# Reading a nanobody interface, one variant at a time

The target is a type IV restriction endonuclease Mrr domain-containing protein from a Candidatus Woesebacteria bacterium, or possibly one domain of it. Its site combines a helical surface with an adjacent strand and loop.

Target sequence: MANSIERLIWDVRRERGETSEQKVAFALSFLFEEGRIDGFERSVELDRRGVDFLVKDGSKNYKISVKSSQGGVKWEMREHPERVRKGDLIFVVPGADESVEDLAARILRIINDFEERMHQR

The binder is a 123-residue nanobody, which starts as: QVQLQESGGGLVQAGGSLRVSCAASGRTDSILVSAWFRQAPGKEREFLAAMGLLGRTKYGDSVRGRFTISRDYAKNSVDLQLDGLRPEDTAVYYCAADLRSQLSTSEGDYDYWGQGTQVTVSS

This is the structural model for those sequences.
């Protein structure tokens, strides 16, 4: 019997398709429901700044920008250096065959690595 | 933008059932939480139920297990099944959506609203 999360994702993919942003939304929802983060959100204001999701964990917020490819990451760094100059924008590129659980675990590792870099300063 | 439209309201006898549906259009893949509220004349909007992206739910105390929120993937809708209806359930039923992950019970936390569907329960 497939678990309800996998069935939900299959139903969404069958009916609507799936974008890189939607993959990350499912992964962040998985983390939120498992208690690994305190929440996440999006808004028009965040979108204007190149931020697809704001992730909340404790007193800290993490700005995530989702791209469909590493080429999209390079393009944004070249065309919008102001968005990356502060060093607080985290890029995520979901894998084509990456499961929700694997993507969720990878996002946690990316956030943890980001926190370690900030503390070493 | 997200647009929401409710349907399925109507007149029903006490003890009866209805299903109200919420169809979304626009940037629907941005929605993280869908919710149902109701408002009777002269009263504040009352939280009934909310559902997260992966199916987690929260219910208001007043419905006491009589209402069930669900997602219908074939119709691309978020539905509220209303069972054991009473005359005091008479209200306009509103669908709402939010781009934050938390299942909020506060109407002020929802940015997108439908126009409502009237449910009238006769005694």
């Amino acid at each position: 019997m497939a678990n309800s999360i996998e069935r939900l994702i299959w139903d969404v993919r069958r009916e609507r398709g799936e974008t890189s942003e939607q993959k990350v939304a499912f992964a962040l929802s998985f983390l939120f429901e498992e208690g690994r983060i305190d929440g996440f959100e999006r808004s028009v204001e965040l979108d204007r700044r190149g931020v697809d999701f704001l992730v909340k964990d404790g007193s800290k917020n993490y700005k995530i920008s989702v791209k469909s490819s590493q080429g999209g990451v390079k393009w944004e760094m070249r065309e919008h250096p102001e968005r990356v100059r502060k060093g607080d924008l985290i890029f995520v590129v979901p894998g084509a065959d990456e499961s929700v659980e694997d993507l969720a675990a990878r996002i946690l590792r990316i956030i943890n690595d980001f926190e370690e870099r900030m503390h070493q300063r | 933008q997200v647009q929401l439209q409710e349907s399925g309201g109507g007149l029903v006898q006490a003890g009866g059932s209805l299903r109200v549906s919420c169809a979304a259009s626009g940037r629907t893949d941005s929605i993280l939480v869908s919710a149902w509220f109701r408002q009777a004349p002269g009263k504040e909007r009352e939280f009934l139920a909310a559902m997260g992206l992966l199916g987690r739910t929260k219910y208001g105390d007043s419905v006491r297990g009589r209402f069930t929120i669900s997602r219908d993937y074939a119709k691309n809708s978020v539905d509220l099944q209303l069972d054991g209806l009473r005359p005091e359930d008479t209200a306009v039923y509103y669908c709402a959506a939010d781009l934050r992950s938390q299942l909020s019970t506060s109407e002020g936390d929802y940015d997108y609203w439908g126009q409502g569907t009237q449910v009238t329960v006769s005694s």

Numbering runs sequentially along each chain, without an antibody numbering scheme. All structures and binding changes here are computed rather than measured.

## 1. R27S/L54Y

Binder R27, in CDR1, lies near the like-charged target R42. Binder L54, in CDR2, rests against target L8, F26, S29, F30 and E33. Would you expect R27S/L54Y to loosen the binder's hold?

Prediction: Yes, it loosens greatly. S27 has no steady contact, while Y54 hydrogen-bonds to the backbone of target F26. The binder shifts, and its L53 leaves target A25 and S29. The ring may fit poorly in leucine's place, though either mutation could be responsible.

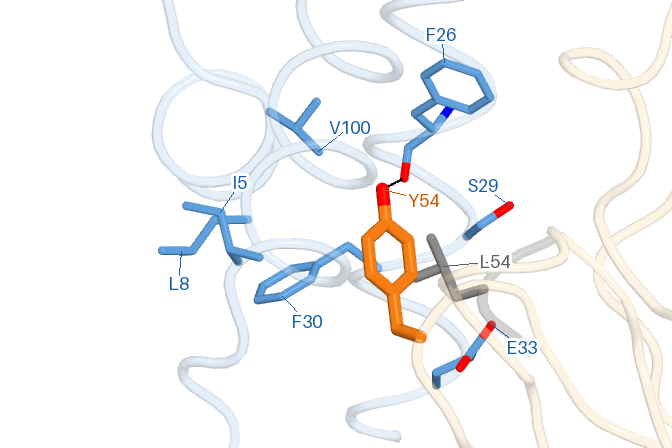
L54Y near target F26, S29, F30 and E33, with the old side chain gray, the new one orange and target residues blue. Dashes in these pictures mark polar contacts in a single prediction; only those that persist from model to model count as bonds in the text.

## 2. R100I/S101P

In CDR3, R100 touches target E41. Its neighbor S101 contacts target F32 and F40, forming two hydrogen bonds with the F40 backbone. Should R100I/S101P be considered a downgrade from the starting design?

Prediction: Yes, a severe downgrade. The binder cannot be placed reliably. Proline lacks both a backbone NH and a hydroxyl, so it plausibly breaks the pairing with the target strand, although its effect is not isolated.

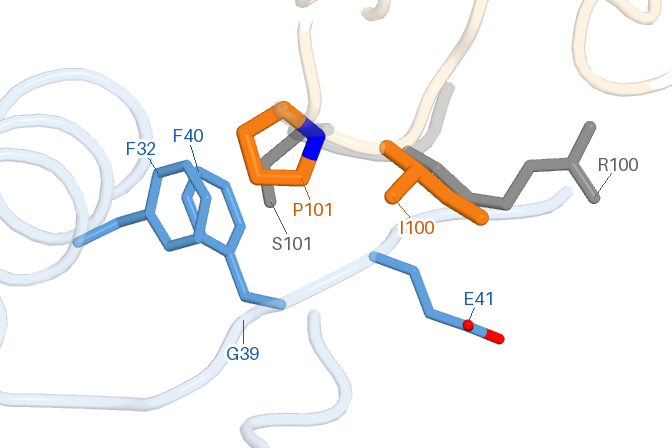
R100I/S101P beside target F32, G39, F40 and E41.

## 3. D29E/L54F

D29 in CDR1 only grazes target T19, Q22 and R42, whereas binder L54 nestles against the helical surface. True or false: with D29E/L54F, the binder no longer binds as well as the starting design?

Prediction: True, it binds far less well. E29 remains peripheral, and F54 meets target A2, S29, F30 and E33 in a different binding arrangement. Again an aromatic at 54 accompanies a displaced binder, suggesting that hydrophobicity cannot substitute for leucine's shape, though D29E may contribute.

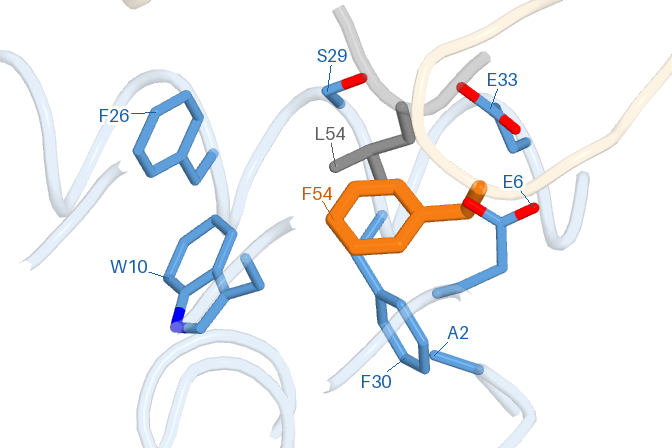
L54F with target A2, F26, S29, F30 and E33.

## 4. L53F/L54T

In CDR2, L53 covers target A25, F26 and S29, beside the patch occupied by L54. Is a colleague justified in thinking that L53F/L54T binds more poorly than the starting design?

Prediction: Yes, much more poorly. No dependable arrangement emerges. Enlarging one leucine while making the other shorter and more polar may spoil their joint fit against the helix.

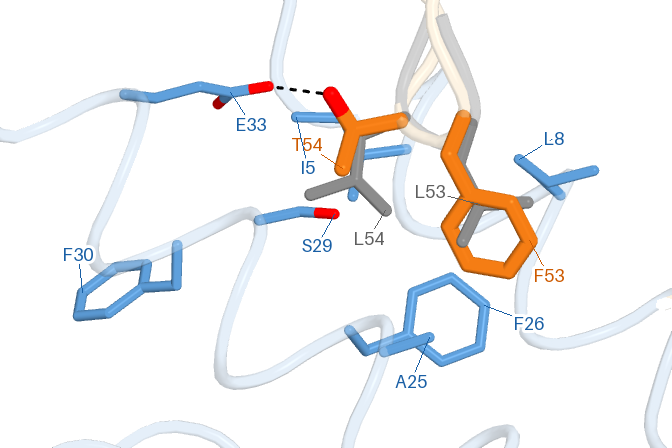
L53F/L54T near target A25, F26, S29 and F30.

## 5. S101L

This mutation replaces only the CDR3 serine that touches target F32 and hydrogen-bonds to target F40. Is S101L favorable or unfavorable for binding?

Prediction: Strongly unfavorable. The binder has no convincing placement, and here one mutation is responsible. Leucine removes the hydroxyl and adds bulk, probably where the two backbones need to approach closely.

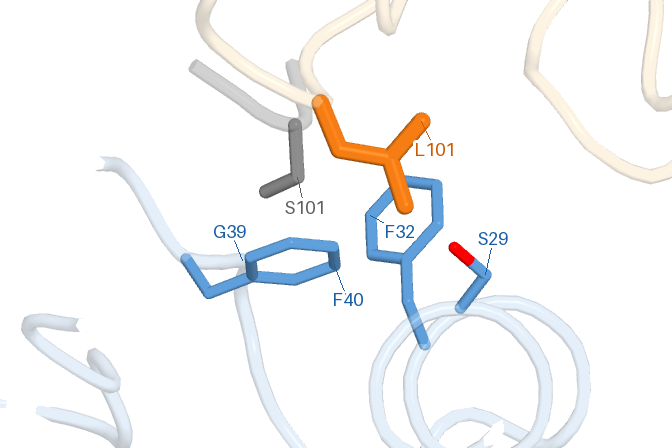
S101L beside target S29, F32, G39 and F40.

## 6. S30T

S30 in CDR1 lies against target R42, and threonine adds a methyl group while keeping the hydroxyl. What is the expected outcome of S30T relative to the starting design?

Prediction: Binding is likely improved, and this variant becomes the best design so far. T30 touches the same target arginine. The methyl may fit more snugly against it, but no new contact explains the gain.

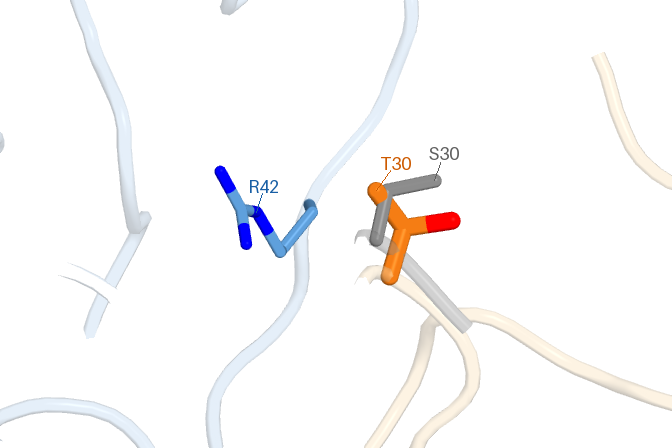
S30T next to target R42.

## 7. D29S/Q102N

Binder D29 now sits near the like-charged target E21, and Q102 in CDR3 only brushes target F32. Would you expect D29S/Q102N to loosen the hold?

Prediction: Yes, it loosens sharply. S29 skims target Q22 and R42, while N102 settles against target F32. Removing a repulsion and firming up a contact both look helpful, so the contacts do not explain this loss.

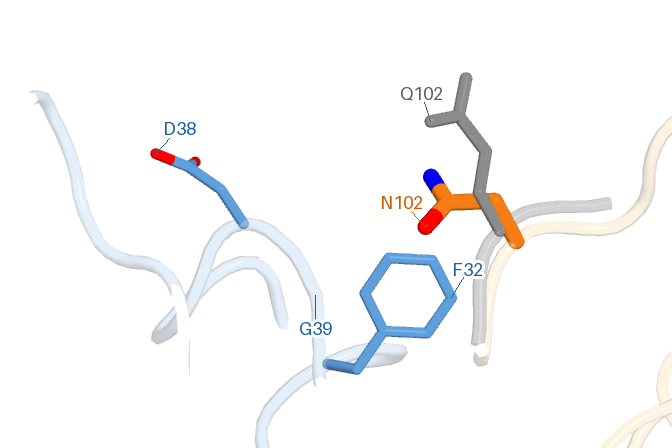
Q102N with target F32, D38 and G39.

## 8. L32Y/L53Y

L32 in CDR1 leans on target F40, and L53 in CDR2 on target A25 and F26. Should L32Y/L53Y count as a downgrade from the best design so far?

Prediction: Yes, a large one. No trustworthy complex forms in the model. These nonpolar contacts may not accommodate tyrosine's long ring and polar tip, but the two mutations cannot be judged separately.

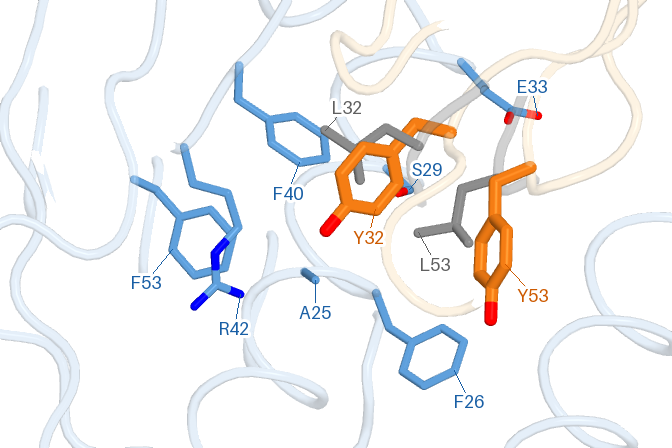
L32Y/L53Y near target A25, F26, S29 and F40.

## 9. L54W/R100Y

Binder L54 contacts target F26, S29, F30 and E33, while binder R100 lies against target E41. True or false: L54W/R100Y binds less well than the best design so far?

Prediction: True, it binds less well. W54 keeps those partners and reaches target R14, E15 and V100, and Y100 moves to target R42. The binder shifts, however, and its T30 loses target R42. The extra contacts apparently fail to compensate for the disturbed arrangement.

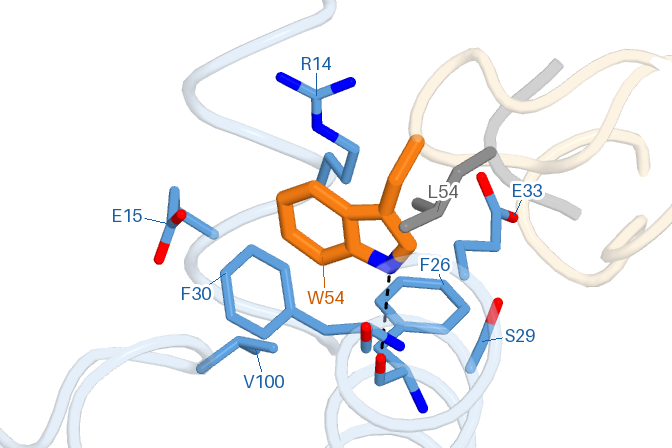
L54W among target R14, E15, F26, F30, E33 and V100.

## 10. T105D

T105 in CDR3 makes no lasting contact with the target. Is T105D, which adds a negative charge there, favorable or unfavorable?

Prediction: Favorable, and T105D is carried forward with S30T. D105 also stays clear of the target, but in the binder framework Y73 gains contact with target V12, and N76 hydrogen-bonds to target R16. The benefit may be indirect, perhaps through loop conformation.

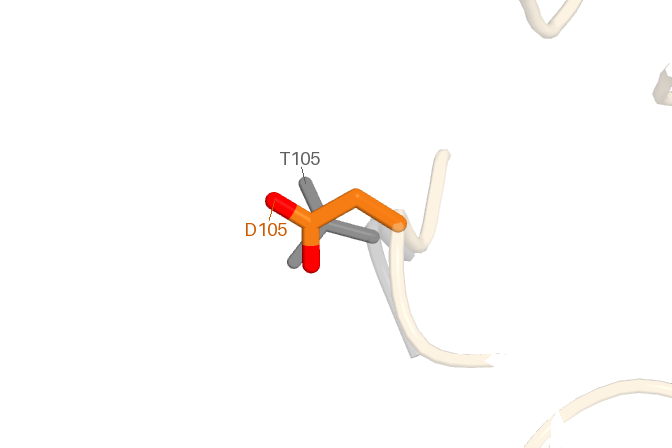
T105D, with no target residue close enough to be drawn.

## 11. R27S/S101R

Binder R27 now forms a salt bridge with target D47, and binder S101 still pairs with target F40. Would you agree with a colleague who expects R27S/S101R to bind more poorly?

Prediction: Yes, it binds far more poorly. Its position on the target becomes uncertain. Losing the salt bridge may matter, but the result also fits the proline and leucine variants in suggesting that position 101 needs serine's small, hydrogen-bonding side chain.

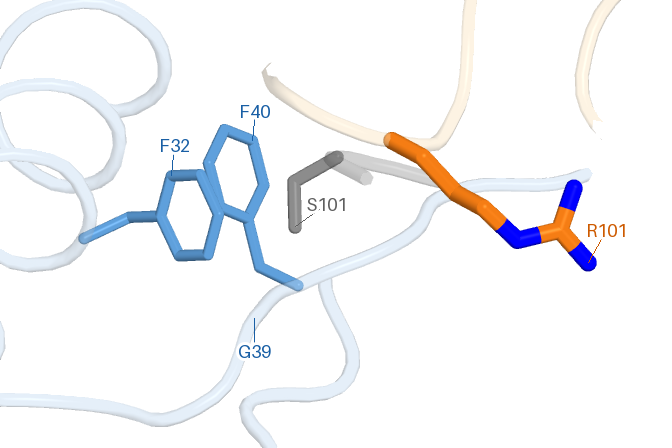
S101R beside target F32, G39 and F40.

## 12. T30W/R100K

Binder T30 touches only target R42, and binder R100 contacts target E41. What outcome do you expect for T30W/R100K relative to the best design so far?

Prediction: Binding is likely improved, and both mutations are kept alongside T105D. W30 spreads across target R42, S43, V44 and D47, while K100 stays on target E41. The broad indole seems to cover surface beyond threonine's reach, although this variant alone cannot assign the credit.

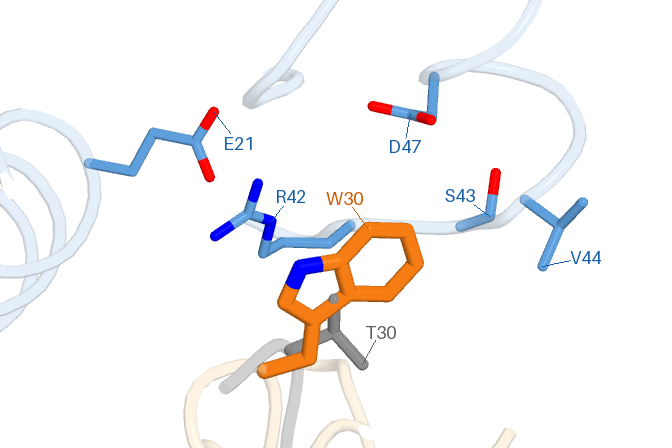
T30W with target E21, R42, S43, V44 and D47.

## 13. L99Y

L99 in CDR3 rests on target R42, and their backbones share a hydrogen bond. Would you expect L99Y to loosen the hold?

Prediction: No, the hold is about the same, and leucine stays. Y99 loses the packing but retains the hydrogen bond, suggesting that the backbone link is the more important of the two.

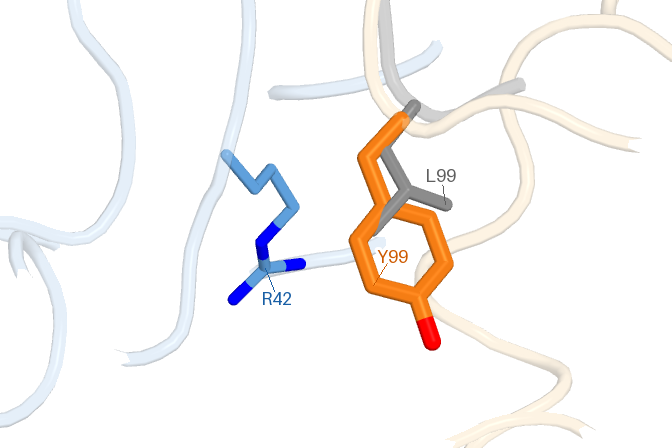
L99Y next to target R42.

## 14. L32I

Binder L32 sits against target F40, and isoleucine offers the same size with different branching. Should L32I be considered a downgrade?

Prediction: No, essentially a lateral move, and it is not adopted. I32 still meets target F40, and binder A74 gains contact with target E15. Either aliphatic side chain appears to suit this spot.

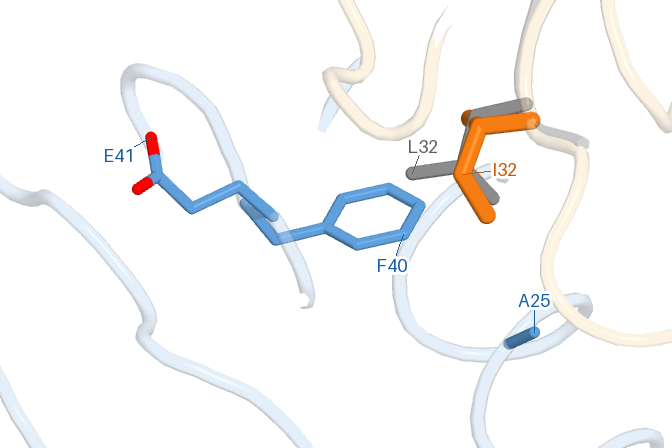
L32I near target A25, F40 and E41.

## 15. L99K

Here a positive charge replaces binder L99, which touches target R42 and pairs with its backbone. True or false: with L99K, the binder no longer binds as well?

Prediction: True, binding weakens. K99 keeps the backbone bond and contacts target R42 and V44, but binder W30 loses target S43 and D47. Binder R27 also approaches target R42. Crowded positive charges and the disturbed tryptophan may outweigh a new salt bridge between binder D29 and target R42.

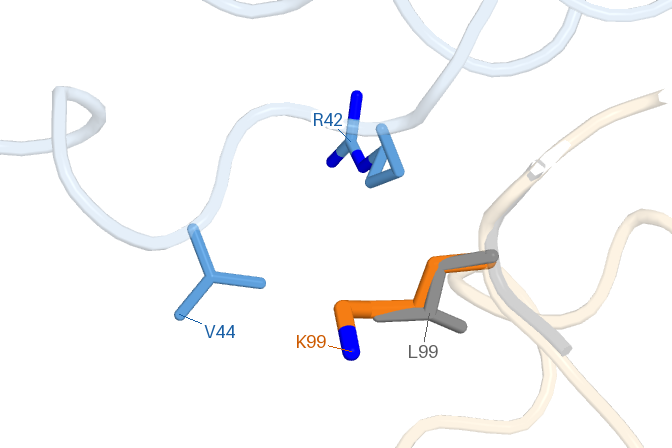
L99K beside target R42 and V44.

## 16. K100R

Binder K100 contacts target E41, and this mutation restores the original arginine. Is it true, as a colleague suspects, that K100R binds more poorly?

Prediction: No, binding is comparable, and lysine stays. R100 touches the same target glutamate. Since the two basic residues look interchangeable, the gain from T30W/R100K most likely comes from the tryptophan.

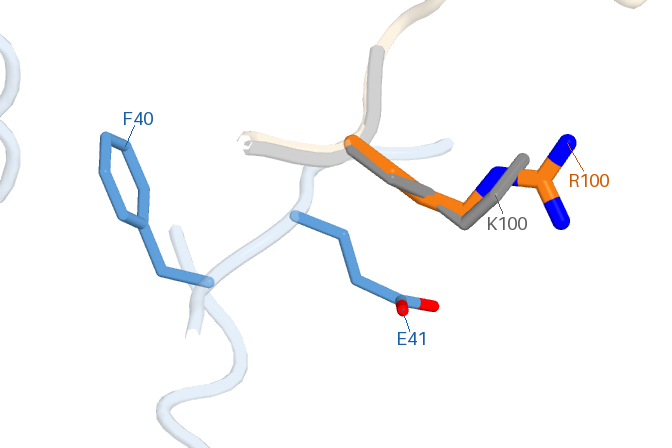
K100R with target F40 and E41.

## 17. L32Y/L53G

Binder L32 contacts target F40, and binder L53 covers target A25 and F26. What is the expected outcome of L32Y/L53G, which enlarges one side chain and removes the other?

Prediction: Binding is likely much impaired. The model finds no reliable placement. Both variants containing L32Y fare badly, which casts suspicion on that tyrosine, but both also give up L53, so the cause remains unresolved.

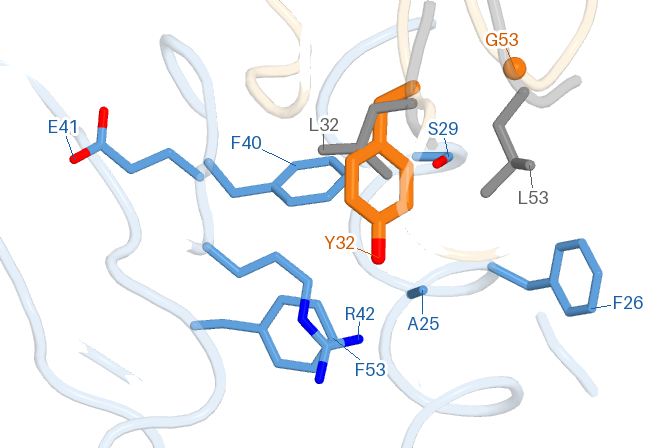
L32Y/L53G near target A25, F26, F40 and R42.

## What this target wants from a binder

The best design overall is variant 12, which differs from the start by S30W/R100K/T105D. It is predicted to bind far better than the starting design, with a confidently modelled interface.

Final sequence: QVQLQESGGGLVQAGGSLRVSCAASGRTDWILVSAWFRQAPGKEREFLAAMGLLGRTKYGDSVRGRFTISRDYAKNSVDLQLDGLRPEDTAVYYCAADLKSQLSDSEGDYDYWGQGTQVTVSS

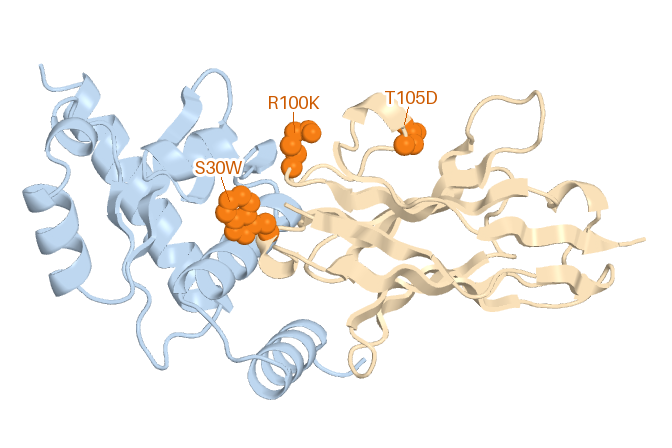
The whole final complex, with the target pale blue, the binder pale orange and side chains that differ from the start as orange spheres.

The predictions favor a CDR3 that pairs with the target backbone, binder 101 with target F40 and binder 99 with target R42. Serine is preferred at 101, where every replacement tried accompanies a large loss. Position 99 accepts leucine or tyrosine but does worse with lysine, and position 100 takes lysine or arginine beside target E41.

They also favor medium-sized aliphatic side chains on the nonpolar patches: leucine or isoleucine at binder 32 against target F40, and leucines at binder 53 and 54 around target F26. Aromatics at these positions, glycine at 53 and threonine at 54 look best avoided, though that evidence comes entirely from paired mutations.

A large ring is favored at binder 30, where tryptophan reaches from target R42 to D47, and aspartate at binder 105 helps without a steady contact of its own. Overall, the predictions favor widening the contact at position 30 while preserving the leucine patch and the backbone pairing.